A tryptophan on a strand of the ribosomal silencing factor RsfS marks this binding site, in the company of other aromatic side chains, leucines and acidic groups. The binder is a helical miniprotein of 64 residues.

Target sequence: MTVPQTTLDALTTAAAAAADKLGTHIVAFDVAERLGLTDAFLIASGASERQVNAIVDGVEEALLKDEQLKPLRREGRSDGHWVLLDYGHFVVHVQHREDREFYALDRLWKDTPAIDLGLPEESTRPDAAAQDDGASASHAS

Starting binder: PLTPKERRRRAAKEAIEILREYIAAGASREELKELLRELIEMVEENGGAPRLIRFFRLLLRKLQ

In silico complex, binder last:
Amino acid sequence: MTVPQTTLDALTTAAAAAADKLGTHIVAFDVAERLGLTDAFLIASGASERQVNAIVDGVEEALLKDEQLKPLRREGRSDGHWVLLDYGHFVVHVQHREDREFYALDRLWKDTPAIDLGLPEESTRPDAAAQDDGASASHAS
Amino acid sequence: PLTPKERRRRAAKEAIEILREYIAAGASREELKELLRELIEMVEENGGAPRLIRFFRLLLRKLQ
């Protein structure tokens, strides 16, 4: 295991908070050996700008309360599509589902070990095109 | 010919694949910094993707 326990504890707290806000496709990648600058990336998705912002708020609140951590830097908070929270030893990405699919950022880490954070499958499984069926199931013709 | 959206998507996808290949190959810190600057330029030239560029700039900052 290359990721320190303190980072694992923080990732677990952040991932649980994202799931509590109904974030989806929540995954973490162990990048310590490949980059050497941060230990992990945590990625979560929201269905709307509002939900992305709620996930971000939930993650920040939980990390402050339970881990006494504040982000060193925030990027993209104002647009609700791809928010980056840099905690130093790990980085949290909260992406709108459209941006997750468009950029396919997960490909960057496809050969990288995933970190098991104990989340239920419904929180970790991909959102892909199947998610559009419900929202675009207008049978108006 | 590609639509503007298709051009942006292709450029973003290509940039990410190139970055993945360099990381997997064990590229040095300096090689990754140079690559990221080139990838930002490529994405900007192909319709831009400011959110992807923001991520690349975060990586550049952490590589400093």

All structures and binding outcomes here are computed, not measured. Each round makes replacements in the baseline, the best design so far, and only a predicted improvement is carried forward. Binder residues go by position, while names such as W82, that tryptophan, always belong to the target.

## Round 1

Suppose we try R to I at position 9, against F102, and R to H at position 51, which forms salt bridges with D79 and D99. Would that be an upgrade? No, a predicted downgrade. Isoleucine still meets F102, but histidine trades both bridges for a hydrogen bond to D79, probably a poorer match for two acids.

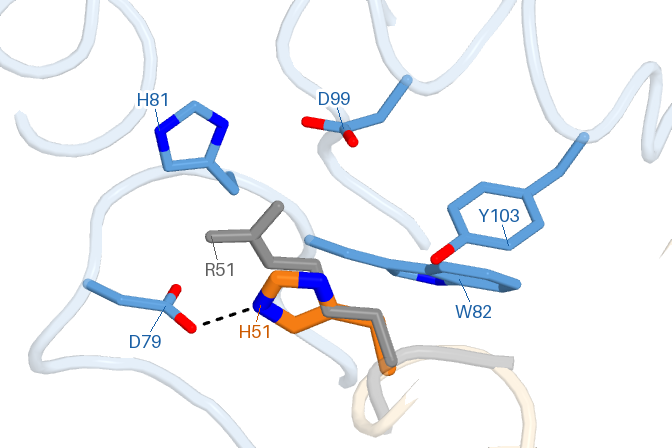
R to H at position 51 near D79, W82 and D99, with the old side chain gray, the new one orange and target residues blue. These views use one predicted model apiece and draw its polar contacts as dashes; only those that persist from model to model count as bonds in the text.

## Round 2

Position 54 pairs with D79, and position 63 rests on L37. Do R to K at 54 and L to R at 63 make the binder stick better? No, predicted binding worsens. The new arginine pairs with D39, but lysine only grazes the target and loses D79. Position 20 also loses D111 and position 51 loses D99, which may outweigh the gain.

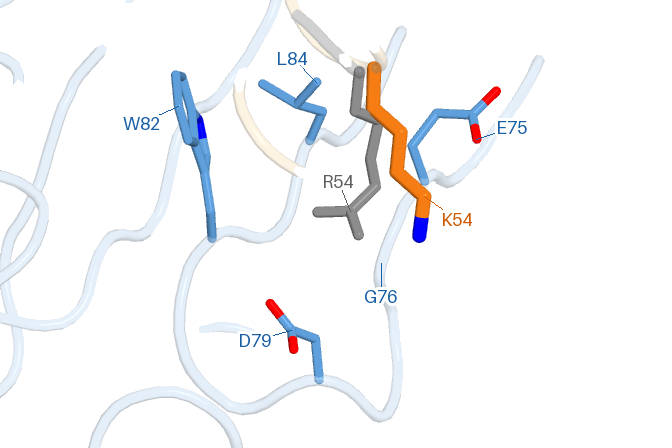
R to K at position 54 near E75, D79 and L84.

## Round 3

Take R to L at position 51, between D79 and D99, and L to Y at position 63, beside L37. Can this variant out-bind the baseline? No, it is predicted to fall short. Tyrosine hydrogen-bonds to the L35 backbone and leucine lies against W82 and Y103, but these contacts apparently cannot replace the lost salt bridges.

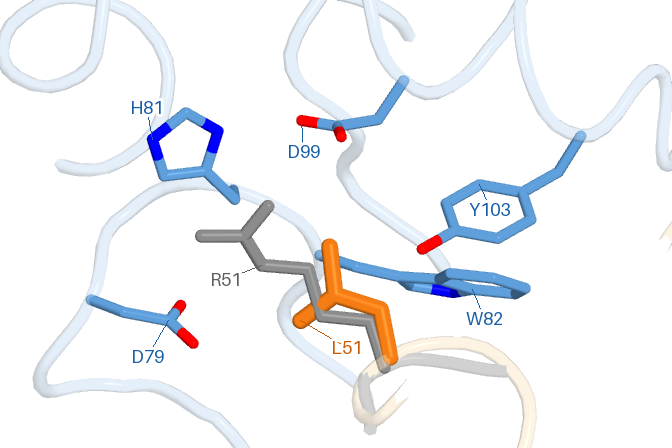
R to L at position 51 near W82, D99 and Y103.

## Round 4

In the first helix, positions 12 and 16 touch Y103, and 16 also reaches L108. Do A to V at 12 and I to L at 16 raise, lower or preserve binding? They raise it in the prediction, and both enter the baseline. Valine spans F102 and Y103, while leucine keeps only Y103. Together they may fit these rings more snugly.

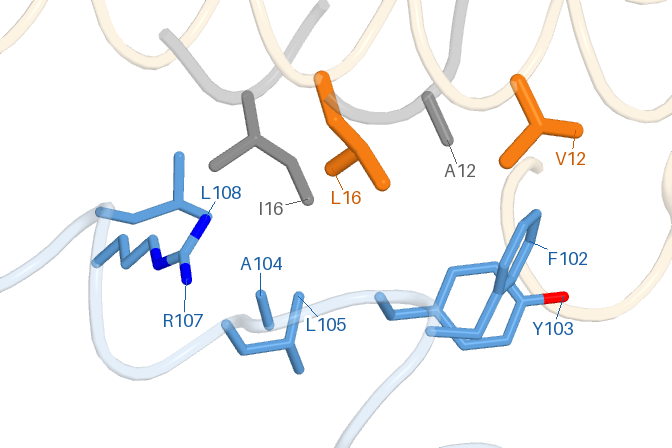
A to V at position 12 and I to L at 16 near F102, Y103 and L108.

## Round 5

After R to I at position 9, on F102, and R to F at position 51, paired with D79 and D99, how well does the design bind? Far less well, by prediction. Isoleucine makes no lasting contact, and phenylalanine sets an uncharged ring against D79, H81 and W82. Unpaired acids and lost contacts with F102 and Y103 probably both contribute.

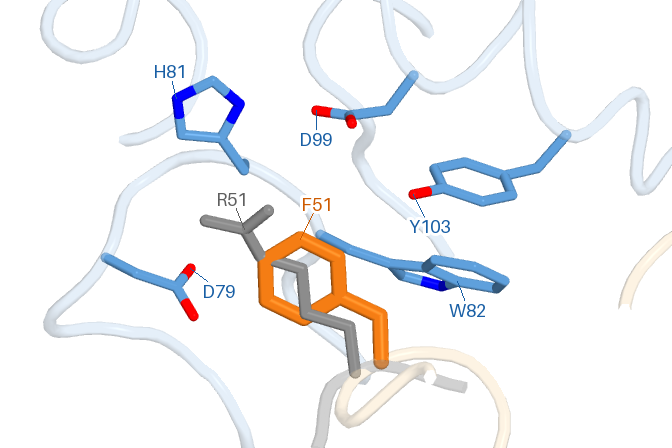
R to F at position 51 near D79, H81 and W82.

## Round 6

Position 59, in the third helix, touches F41. Would L to F there be an upgrade? No, the computed result is more of a wash. The ring leaves F41 for L35 and W109, seemingly exchanging one hydrophobic resting place for an equivalent one.

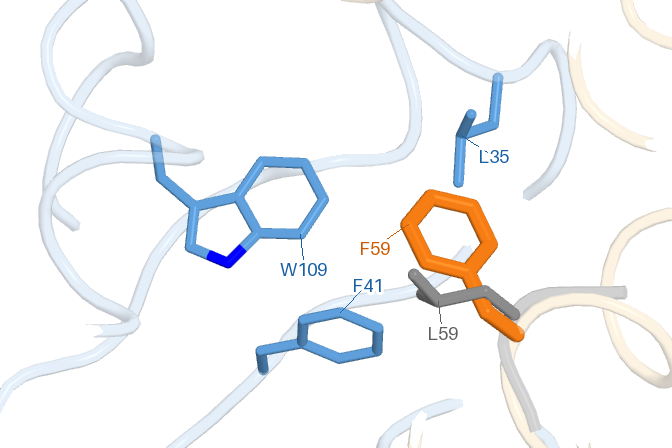
L to F at position 59 near L35, F41 and W109.

## Round 7

Positions 51 and 54 both pair with D79, and 51 also with D99. Does reversing their charges, R to D at 51 and R to E at 54, help the binder stick? No, predicted binding stays roughly where it is. Glutamate sits near the like-charged E75, but aspartate finds a salt bridge with R77, which may compensate.

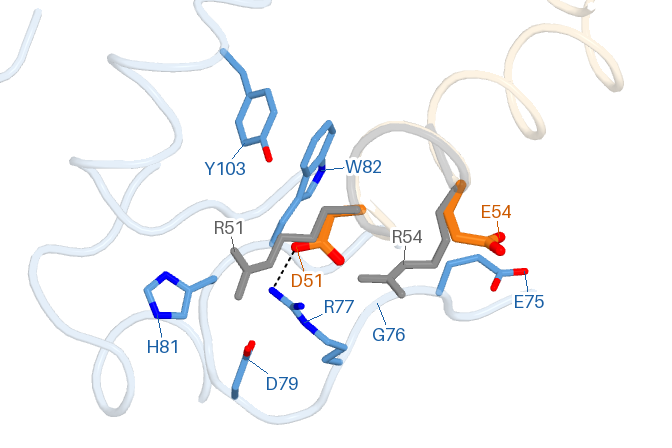
R to D at position 51 and R to E at 54 near E75, R77 and D79.

## Round 8

Can R to T at position 51 and R to K at position 54, replacing the same partners of D79, beat the baseline? No, the prediction falls far short. Threonine hydrogen-bonds to the W82 backbone and lysine leans on E75. Neither forms a salt bridge, and position 62 loses its bridge to D86, so missing charge pairs are a likely cause.

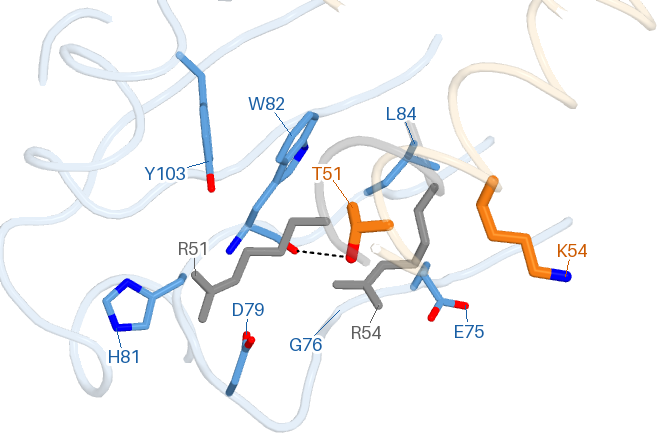
R to T at position 51 and R to K at 54 near E75, D79 and W82.

## Round 9

Position 55 nestles among W82, H93, L105 and L108, while position 62 bonds to D86 and the G88 backbone. What do F to Y at 55 and K to H at 62 do to binding? They raise it, as modelled, and both are kept.

Tyrosine adds a hydrogen bond to W109. Histidine fits against L35, T38, G88 and V91, hydrogen-bonds to D86, and joins L37 backbone to backbone. Either replacement could be responsible, since each combines packing with polar contact.

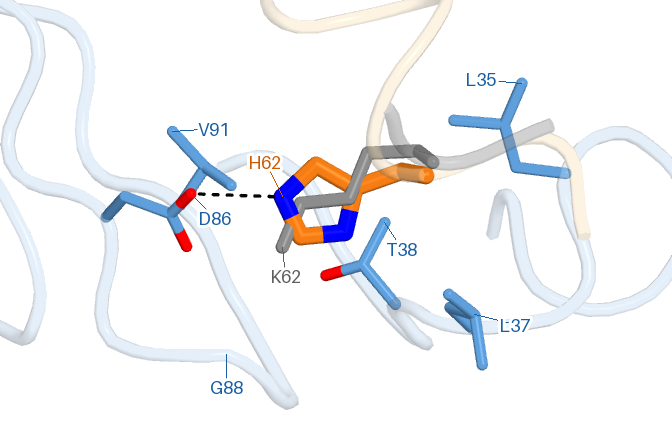
K to H at position 62 near L37, T38 and D86.

## Round 10

Position 49 lies in a loop and has no consistent target contact. After A to D there, how well does the design bind? Better, the prediction says, so aspartate joins the baseline. It hydrogen-bonds to Y103, and position 51 now touches that ring too. A carboxylate can accept a bond from a tyrosine hydroxyl, plausibly anchoring the loop.

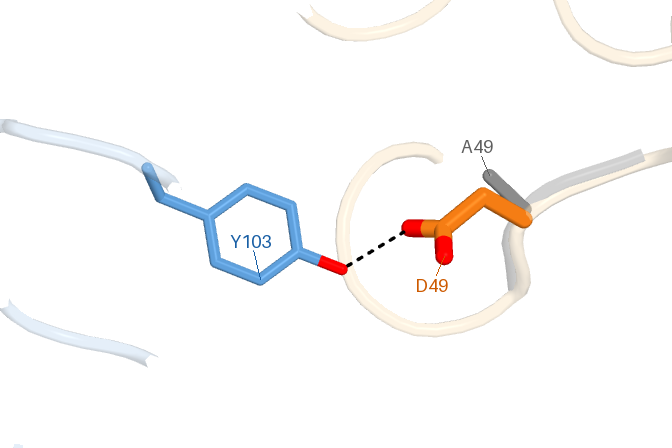
A to D at position 49 near Y103.

## Round 11

Suppose we make L to K at position 16, which rests on Y103. Is that an upgrade? No, a large predicted downgrade. Lysine still touches Y103 and even hydrogen-bonds to the F102 and Y103 backbones. Those bonds probably fail to repay the cost of drawing a charge out of water onto a hydrophobic patch.

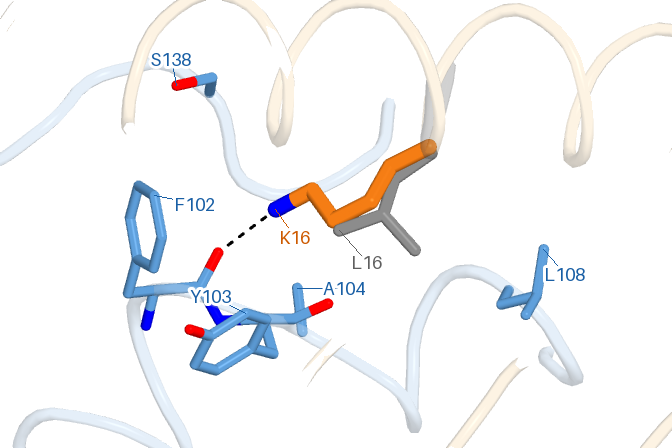
L to K at position 16 near F102, Y103 and L108.

## Round 12

Position 52 meets Y103 from the third helix. Does L to M there tighten the grip? No, modelled binding hardly moves. Methionine keeps Y103 and adds W82, though ordering its more flexible chain may cancel the benefit.

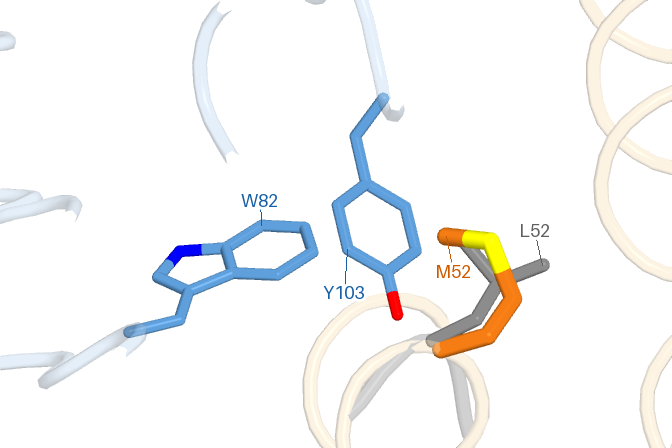
L to M at position 52 near W82 and Y103.

## Round 13

Can R to E at position 9, where arginine lies against F102, outdo the baseline? No, they tie in the prediction. Glutamate touches the same ring, suggesting that this contact depends little on charge.

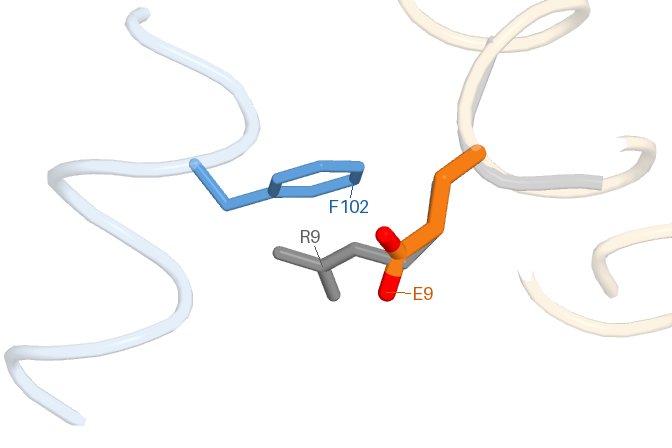
R to E at position 9 near F102.

## Round 14

Position 55 contacts W82, L84, H93, L105 and W109, while position 61 pairs with E75 and D86 beside R73. Do Y to E at 55 and R to L at 61 raise, lower or preserve binding? They are predicted to preserve it. Glutamate keeps W82 and hydrogen-bonds to H93. Leucine gives up the salt bridges but touches R73 without repelling it, so gains and losses may balance.

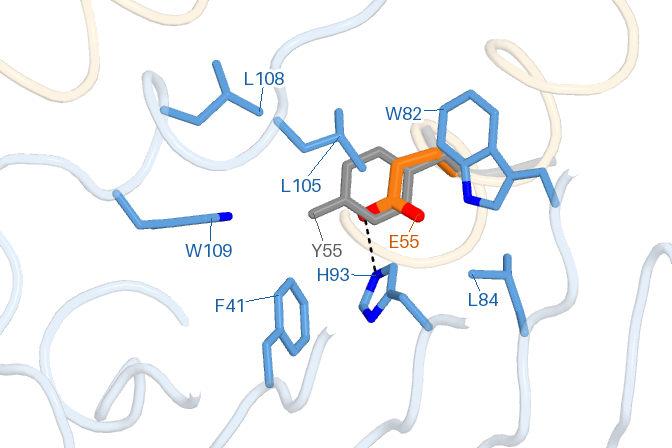
Y to E at position 55 near W82, H93 and W109.

## Round 15

Position 12 spans F102 and Y103, and position 51 bridges D79 and D99. How does binding fare after V to M at 12 and R to H at 51? It is expected to weaken. Methionine retains only F102, and histidine keeps just W82 and a hydrogen bond to D79. Lost salt bridges are again suspect, though methionine may share the blame.

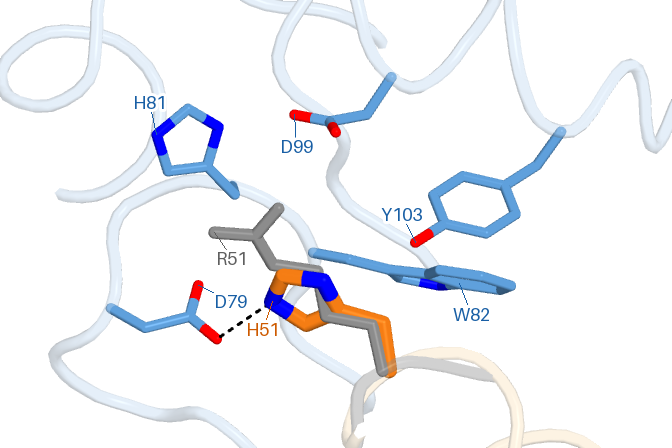
R to H at position 51 near D79, W82 and D99.

## Round 16

Consider R to A at position 20, against R107 and L108, with Y to E at position 55, which touches W82 and bonds to W109. Would that be a step up? No, a predicted wash. Alanine merely brushes its neighbors, while glutamate touches W82 and L105 and bonds to H93. That bond and less repulsion from R107 may offset the lost packing.

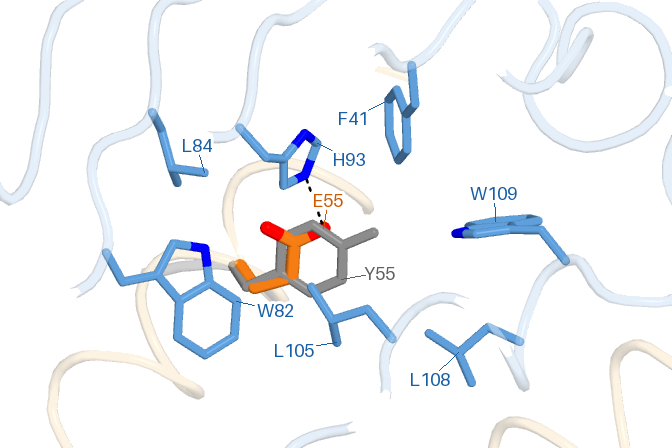
Y to E at position 55 near W82, H93 and L105.

## Round 17

Position 13 hydrogen-bonds to the F102 backbone, and position 29, in the second helix, to that of E33. Do K to E at 13 and R to K at 29 improve the hold? No, predicted binding is worse. The new lysine preserves the contacts at 29, whereas glutamate touches F102 without the bond. Its inability to donate a hydrogen bond may matter, although contacts also slip elsewhere.

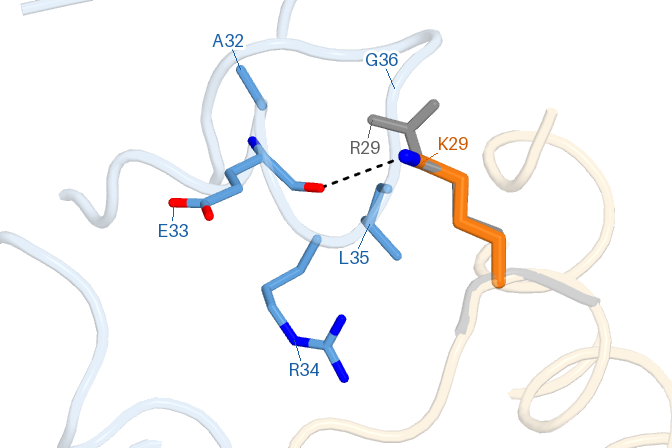
R to K at position 29 near E33 and L35.

## Round 18

Position 52 touches Y103, and position 62 bonds to L37 and D86. Can L to W at 52 with H to Y at 62 out-bind the baseline? No, it is predicted to fall far behind. Tyrosine keeps both bonds and tryptophan adds W82 and L105, but position 49 loses its bond to Y103 and position 12 leaves F102. The extra bulk may be displacing useful neighbors.

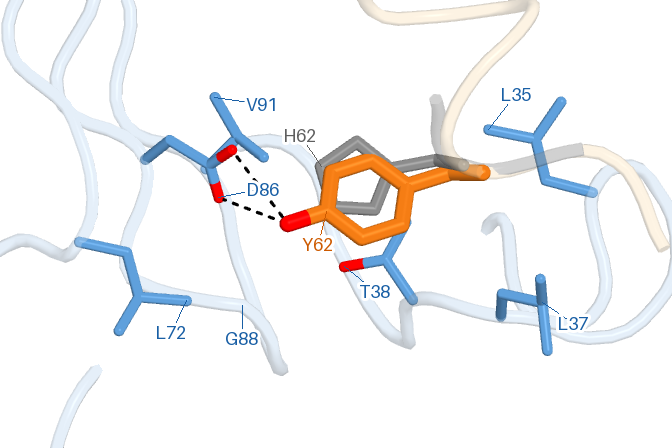
H to Y at position 62 near L37, T38 and D86.

## Round 19

Position 13 bonds to the F102 backbone, and position 54 pairs with D79. Which way do K to V at 13 and R to T at 54 move binding? Neither way, by prediction. Valine touches F102 and threonine E75, with both polar links gone. New contacts from position 16 to L105 and L108 may make up the difference.

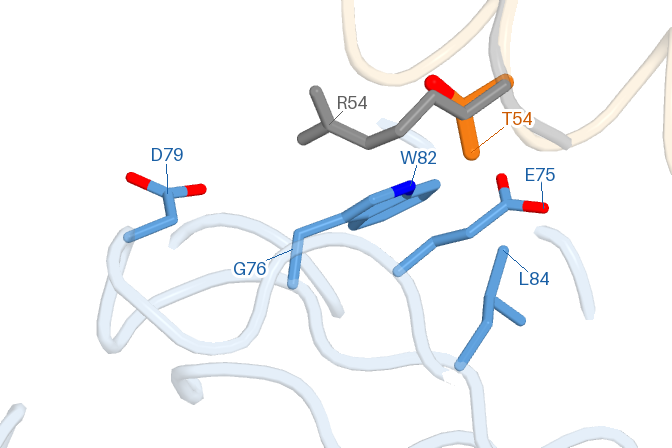
R to T at position 54 near E75 and D79.

## What the predictions favor

Best design overall: PLTPKERRRRAVKEALEILREYIAAGASREELKELLRELIEMVEENGGDPRLIRYFRLLLRHLQ

It carries A to V at position 12, I to L at 16, A to D at 49, F to Y at 55 and K to H at 62. It is predicted to bind far better than the start, with a confidently modelled interface.

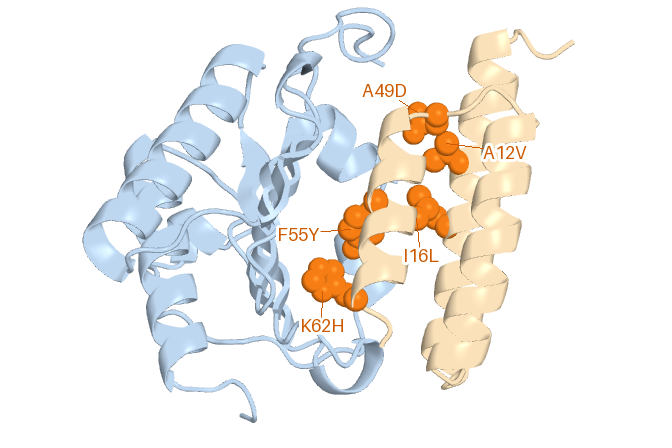
The final complex, with the target pale blue, the binder pale orange and side chains that differ from the start as orange spheres.

Against F102 and Y103, the predictions favor moderately sized hydrophobic side chains, valine at position 12 and leucine at 16, with leucine or methionine at 52. Aspartate at 49 adds a hydrogen bond to Y103 and is the only improvement shown in isolation.

Position 51 appears to need a salt bridge, normally from arginine to D79 and D99. Every variant without one fares worse, although each carries a second replacement. Tyrosine at 55, beside W82, and histidine at 62, beside D86, are favored as a pair, yet ties involving glutamate at 55 suggest that a hydrogen bond there can stand in for a ring. Position 9 accepts either charge, and 59 either leucine or phenylalanine.

The predictions argue against lysine at 16, uncharged residues at 51, and larger aromatic side chains at 52 and 62 together, even when these bring new contacts.